# Mutational analysis of a nanobody directed at a HicB family antitoxin

The nanobody covered a surface formed by β-strands, adjoining loops and one face of a helix on its target, a type II toxin-antitoxin system HicB family antitoxin from Planctomycetota. All structures and binding effects described here were computed, and none was measured.

Target sequence: MRRYGVVLEPTRTGFSAYVPDLPGCVSAGKTRRQTLSLIKGAIRFHIEGMEKDGTPVPEPTSICETVEV

Starting nanobody: QVQLVESGGGSVQAGGSLRLSCAASGTTSSISIIGWFRQAPGKEREGVAALLVSADFVYYADSVKGRFTVSLDNAKNTVYLQMNSLKPEDTALYYCAARDGVEYVILRRGFFDYWGQGTQVTVSA

Modelled complex:
Amino acid sequence: MRRYGVVLEPTRTGFSAYVPDLPGCVSAGKTRRQTLSLIKGAIRFHIEGMEKDGTPVPEPTSICETVEV
Amino acid sequence: QVQLVESGGGSVQAGGSLRLSCAASGTTSSISIIGWFRQAPGKEREGVAALLVSADFVYYADSVKGRFTVSLDNAKNTVYLQMNSLKPEDTALYYCAARDGVEYVILRRGFFDYWGQGTQVTVSA
């Protein structure tokens, strides 16, 4: 089971999400919960598409850290 | 059931601007994702931007971010791609594409179900 990092950003009407290790894999929804549910479906679809095409699936290597400033 | 027609292509010099249009017709009420793609000679078709319609959110590929803007005119069922600060490497056949029924996007050719025929953009040095 792979664990991909997801970045949520606020939008005018809710949130967007993107996946640093899967460029072009994006969702947007009205709540954090909805947006995360959508990006999970997007990741699955994207991985399935890569496997169908014979394209190597990128490993989840990105790390998000927070620092105090 | 959905027809997409691009227009607005042409020739400009580097640094110039163009606005592309994608007019949608047919059963357009269920379209949830509208994307822009481009294909340069000898290269694979690549994603440029995608509009997630209900969220009013646009994702841009890194190569065009800050230079290209997507907007939607719902009354005309038309999506625009405003291209500023054009570079010779932006030369390509530009396509609009659409998908219905989902609220996420994979900015890859195979994700989209409906396609226009393309409009040529040529940027000279």

Numbering is sequential along each chain, and residues belong to the binder unless assigned to the target. Initially, CDR3 paired its backbone with target Gly24 and Val26 and laid side chains against the helix around target Phe45. CDR2 covered the neighbouring patch around target Ser16 and Ala28.

## Trial 1. p.Val105Leu

Following p.Val105Leu, the complex was predicted to be about equally stable, and the starting design remained the running best. Leucine preserved both the packing against target Val26 and the main-chain hydrogen bond to it, suggesting room for a slightly larger aliphatic residue.

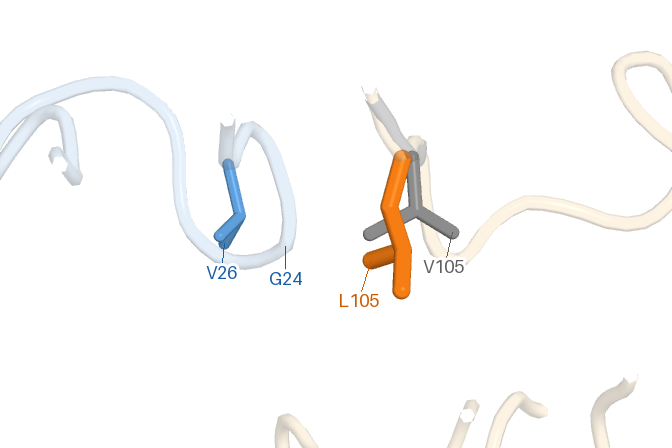
The p.Val105Leu site, with the old side chain in gray, the new one in orange, and target Gly24 and Val26 in blue. The close-ups each come from a single predicted structure, whose polar contacts are dashed; the discussion ignores those that don't recur across predictions.

## Trial 2. p.Val105Tyr and p.Arg108Lys

When it came to p.Val105Tyr with p.Arg108Lys, predicted binding got far worse. Val105 had paired with target Val26, while Arg108 had touched target His46 and formed a salt bridge with target Asp53. The mutant could not be placed reliably, leaving the cause unresolved.

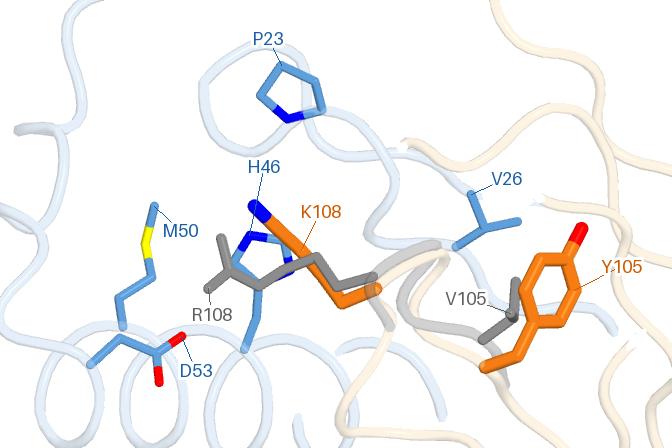
Mutations p.Val105Tyr and p.Arg108Lys with target Val26, His46 and Asp53.

## Trial 3. p.Ile106Arg

Carrying p.Ile106Arg, the modelled complex appeared far less stable than the running best. Isoleucine had nestled between strand and helix, against target Cys25, Ala42, Phe45 and His46. Arginine lost the first two and reached target Gly49, probably because a long, charged side chain fitted this largely apolar site poorly.

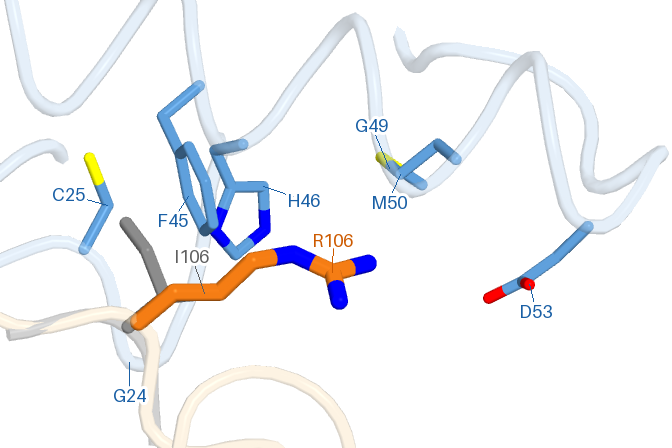
Mutation p.Ile106Arg with target Cys25, Phe45, His46 and Gly49.

## Trial 4. p.Ile33Pro

Were the binder to take on p.Ile33Pro, the expected result would be a loss of binding. Neither residue at this CDR1 position made a persistent target contact, but Tyr104 lost its contact with target Phe45. Proline may have altered the backbone supporting CDR3.

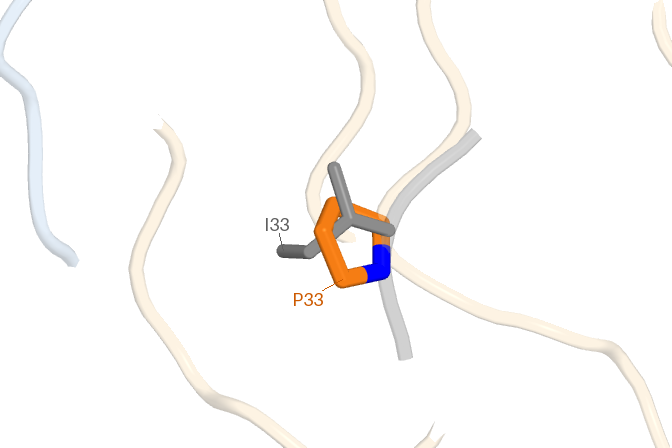
Mutation p.Ile33Pro, with no target residue near enough to draw.

## Trial 5. p.Glu103Trp

Following p.Glu103Trp, the complex was predicted to be less stable. Both side chains at this CDR3 position rested against target Leu38, so the larger ring found no new partner. The contacts did not explain the decline.

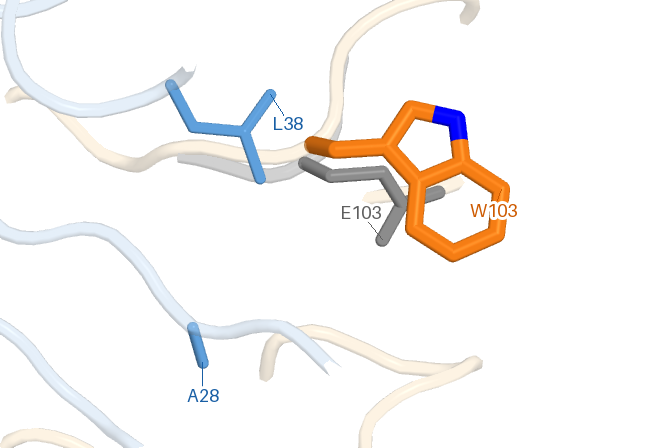
Mutation p.Glu103Trp with target Ala28 and Leu38.

## Trial 6. p.Tyr104Arg and p.Ile106Thr

With p.Tyr104Arg and p.Ile106Thr, computed binding got worse. Tyrosine had spanned target Ser27, Gly41, Ala42 and Phe45, whereas arginine touched target Leu38 and Gly41. Threonine hydrogen-bonded to target His46 but gave up target Cys25 and Ala42. New polar bonds apparently failed to offset the lost packing, though neither mutation was isolated.

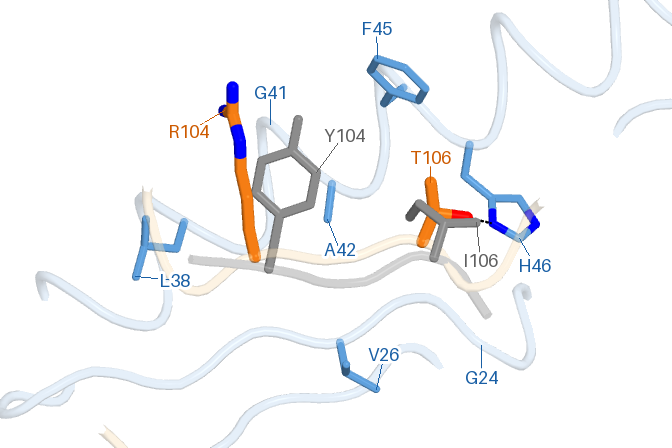
Mutations p.Tyr104Arg and p.Ile106Thr with target Leu38, Ala42, Phe45 and His46.

## Trial 7. p.Tyr59Asp and p.Leu107Phe

Carrying p.Tyr59Asp and p.Leu107Phe, the modelled complex appeared less stable than the running best. In CDR2, aspartate still touched target Val26 but lost tyrosine's packing and hydrogen bond with target Gly24, plausibly through shorter reach. Phenylalanine retained leucine's contacts with that glycine, although it too could have contributed.

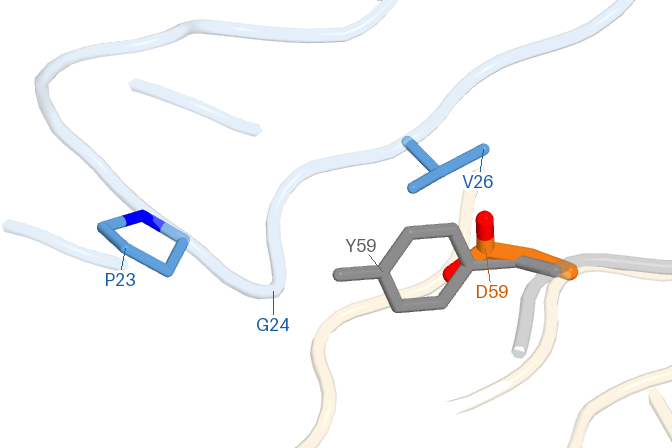
Mutation p.Tyr59Asp with target Pro23, Gly24 and Val26.

## Trial 8. p.Leu107Arg and p.Phe111Tyr

Were the binder to acquire p.Leu107Arg and p.Phe111Tyr, a large loss of binding would be expected. The original residues had lain against target Gly24 and Phe45, respectively. Both replacements added polarity, but no dependable arrangement of the complex emerged to show its consequences.

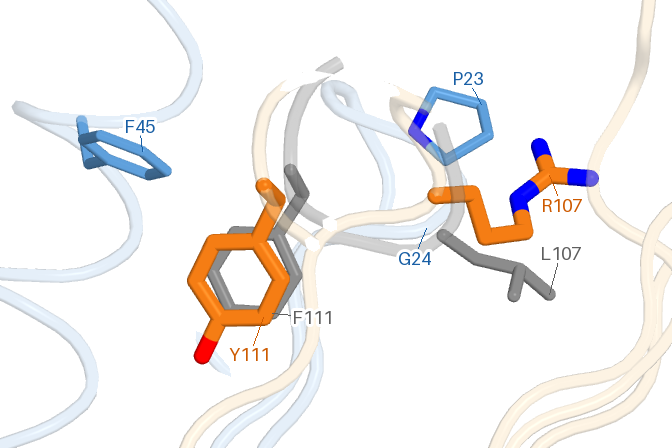
Mutations p.Leu107Arg and p.Phe111Tyr with target Pro23, Gly24 and Phe45.

## Trial 9. p.Tyr104Val and p.Leu107Pro

Following p.Tyr104Val and p.Leu107Pro, the predicted complex was far less stable, and its geometry was uncertain. Valine removed the ring that had bridged the target's strand and helix. Proline lacks an amide hydrogen and may have disrupted backbone pairing with target Gly24.

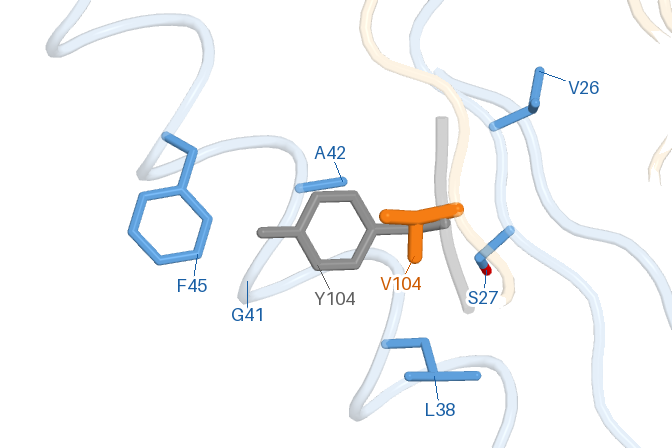
Mutation p.Tyr104Val with target Ser27, Gly41, Ala42 and Phe45.

## Trial 10. p.Ser54Arg and p.Leu107Met

When it came to p.Ser54Arg with p.Leu107Met, predicted binding got better, and both entered the running best. Position 54 in CDR2 had no lasting target contact before or after. Methionine reproduced leucine's packing and backbone hydrogen bond with target Gly24, so the contacts did not reveal which mutation helped.

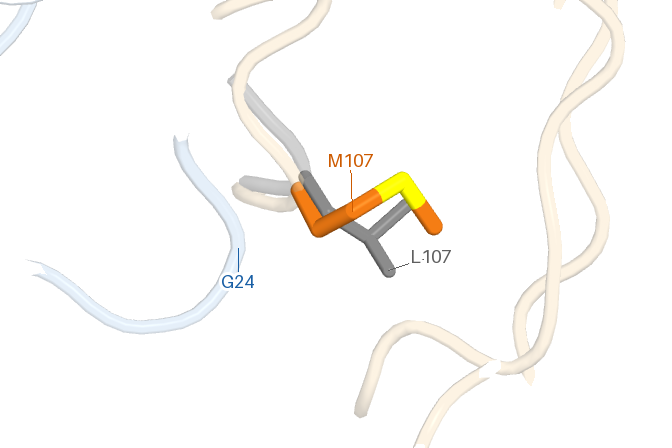
Mutation p.Leu107Met with target Gly24.

## Trial 11. p.Phe57Leu and p.Met107Val

Carrying p.Phe57Leu and p.Met107Val, the modelled complex appeared far less stable than the running best. Phe57 in CDR2 had covered target Thr11, Ser16 and Ala28, of which leucine retained only the serine. Leu52 and Ala55 also parted from target Ala28. Valine maintained the contacts with target Gly24, and the two effects could not be separated.

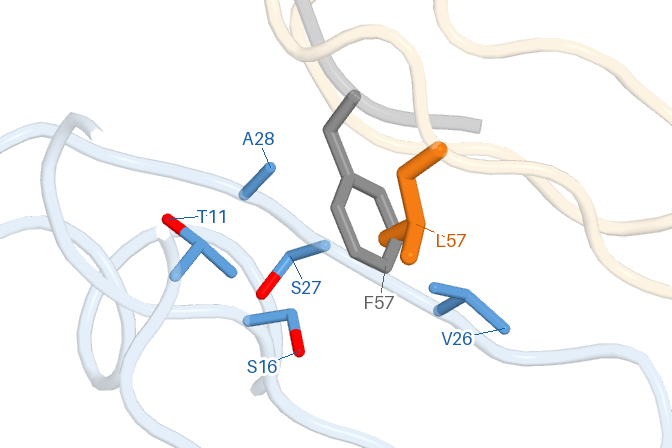
Mutation p.Phe57Leu with target Thr11, Ser16 and Ala28.

## Trial 12. p.Phe57Trp and p.Tyr104Arg

Were the binder to take on p.Phe57Trp and p.Tyr104Arg, the predicted result would be weaker binding. Tryptophan kept phenylalanine's partners and added target Val26, while arginine exchanged target Ser27 and Phe45 for target Leu38. As in trial 6, losing the tyrosine ring was a plausible but unisolated cause.

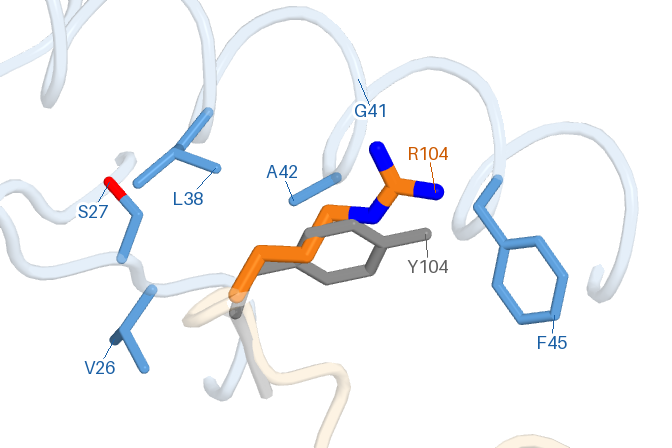
Mutation p.Tyr104Arg with target Ser27, Leu38 and Phe45.

## Trial 13. p.Phe57Met and p.Met107Leu

Following p.Phe57Met and the reversion p.Met107Leu, the complex was computed to be far less stable. Met57 touched only target Ser16, giving up target Thr11 and Ala28. Leu107 kept the backbone bond to target Gly24 without packing against it. Either change could have mattered.

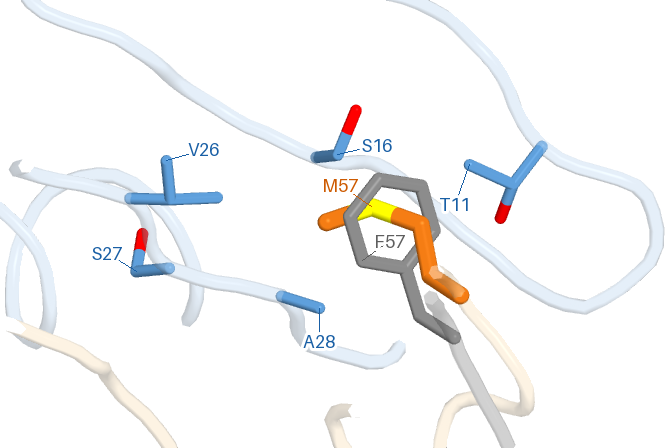
Mutation p.Phe57Met with target Thr11, Ser16 and Ala28.

## Trial 14. p.Ile106Leu and p.Phe111Tyr

With p.Ile106Leu and p.Phe111Tyr, predicted binding got much worse. In the running best, Ile106 touched target Phe45 and His46, and leucine added target Cys25 and Ala42. Tyr111, however, lost phenylalanine's contact with target Phe45. That loss may have outweighed the added packing, although a poor leucine fit was not excluded.

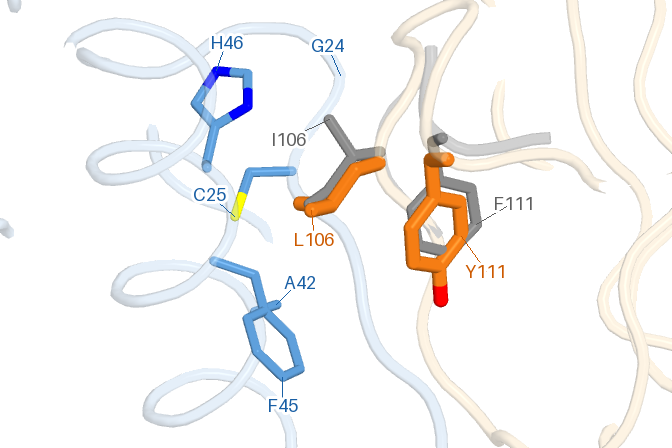
Mutations p.Ile106Leu and p.Phe111Tyr with target Cys25, Ala42, Phe45 and His46.

## Trial 15. p.Phe111Lys

Carrying p.Phe111Lys, the modelled complex appeared far less stable than the running best. Lysine still touched target Phe45, suggesting that the nature of the contact mattered. A flexible, charged chain was probably a poor substitute for one apolar ring meeting another.

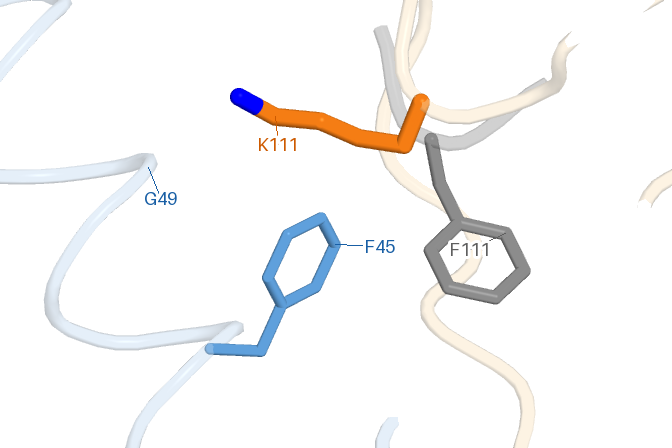
Mutation p.Phe111Lys with target Phe45 and Gly49.

## Trial 16. p.Ser32Asn and p.Ile106Val

Taking on p.Ser32Asn and p.Ile106Val resulted in a predicted improvement in binding, and both were carried forward. Position 32 in CDR1 remained without a consistent target partner. Valine retained target Phe45 and His46 and added target Ala42, while Arg108 gained packing and a hydrogen bond to the backbone of target Gly49. The smaller β-branched residue may have let CDR3 settle closer, but neither mutation was tested alone.

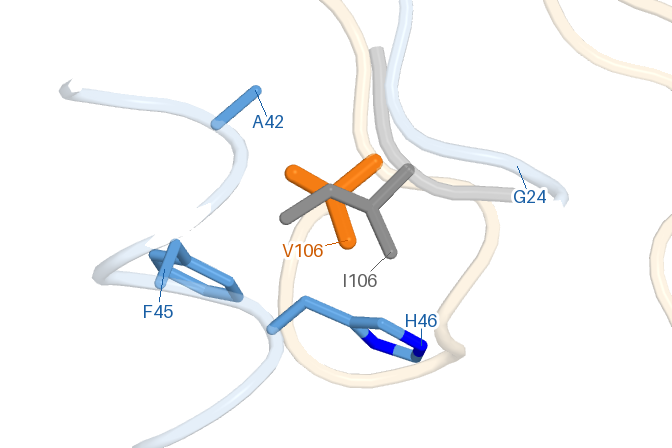
Mutation p.Ile106Val with target Ala42, Phe45 and His46.

## Trial 17. p.Phe57Val

Following p.Phe57Val, the complex was predicted to be more stable, and this design became the running best. Valine kept target Ser16 but released target Thr11 and Val26. Leu52 picked up target Val26, and Asp56 lost its salt bridge with target Arg12. These contacts did not readily explain the gain. Since leucine and methionine had also touched only target Ser16, reduced coverage at position 57 could not alone account for trials 11 and 13.

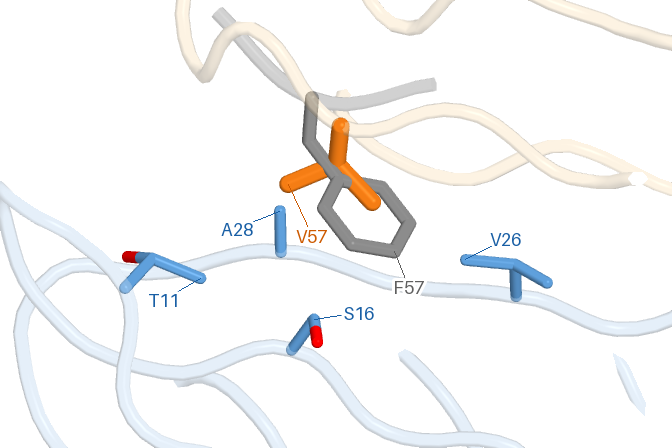
Mutation p.Phe57Val with target Thr11, Ser16 and Val26.

## Trial 18. p.Tyr59Glu and p.Tyr104Phe

When it came to p.Tyr59Glu with p.Tyr104Phe, computed binding got far worse. Glutamate lost tyrosine's contact with target Gly24, and Val105 no longer packed against target Val26. Phenylalanine kept target Ser27 and Ala42 and added target Gly41. Together with trial 7, this suggested, without proving, that acidic residues suited position 59 poorly.

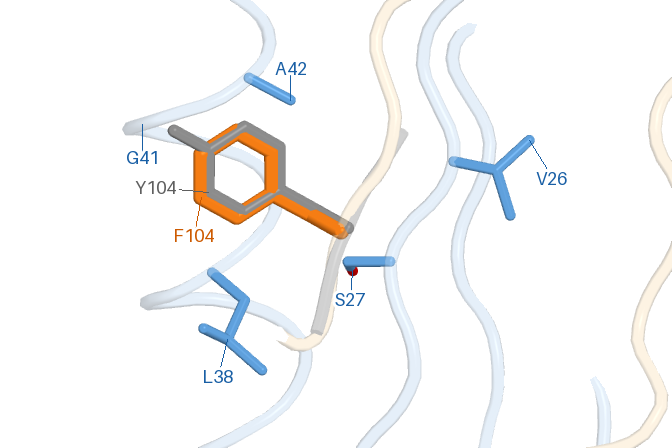
Mutation p.Tyr104Phe with target Ser27, Gly41 and Ala42.

## Trial 19. p.Leu52Pro

Were the binder to take on p.Leu52Pro, a loss of binding would be predicted. Leucine had rested against target Val26 and Ser27, whereas proline held no stable contact. A backbone hydrogen bond between Glu103 and target Ala28 also disappeared, consistent with a looser fit along the strand.

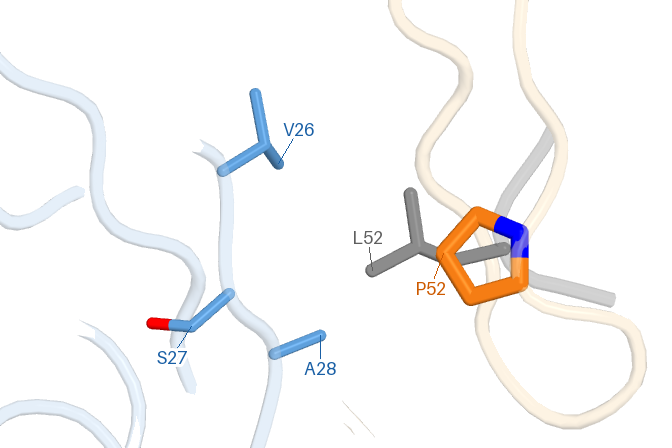
Mutation p.Leu52Pro with target Val26, Ser27 and Ala28.

## Final design and target preferences

The best design came from trial 17 and carried p.Ser32Asn, p.Ser54Arg, p.Phe57Val, p.Ile106Val and p.Leu107Met. It was predicted to bind far better than the starting nanobody, with a confidently modelled interface.

Final sequence: QVQLVESGGGSVQAGGSLRLSCAASGTTSSINIIGWFRQAPGKEREGVAALLVRADVVYYADSVKGRFTVSLDNAKNTVYLQMNSLKPEDTALYYCAARDGVEYVVMRRGFFDYWGQGTQVTVSA

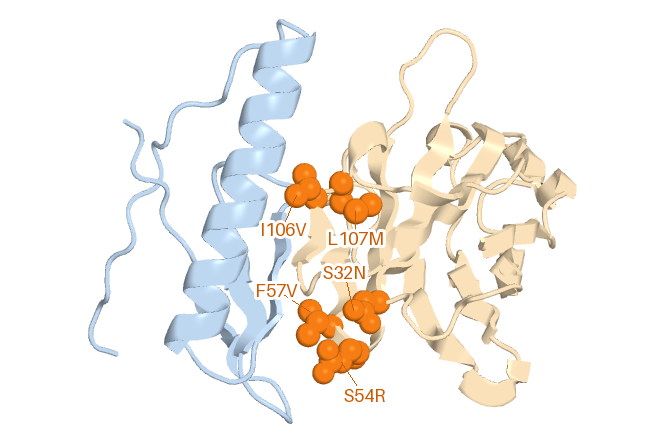
The final complex, with the target in pale blue, the binder in pale orange and side chains differing from the start as orange spheres.

The predictions favored a CDR3 whose backbone at positions 103, 105 and 107 paired with target Ala28, Val26 and Gly24. Glutamate outperformed tryptophan at 103, valine or leucine served at 105, and methionine was retained at 107. Against the target helix, the preferred set was tyrosine at 104, a compact, apolar β-branched residue at 106, arginine at 108 reaching target Asp53, and phenylalanine at 111 meeting target Phe45. In CDR2, it was leucine at 52, valine at 57 and tyrosine at 59.

The predictions most clearly disfavored positive charge at 106 or 111 and proline at 33 or 52. Evidence against acidic residues at 59, arginine or valine at 104, arginine or proline at 107, and tyrosine at 111 came only from paired mutations.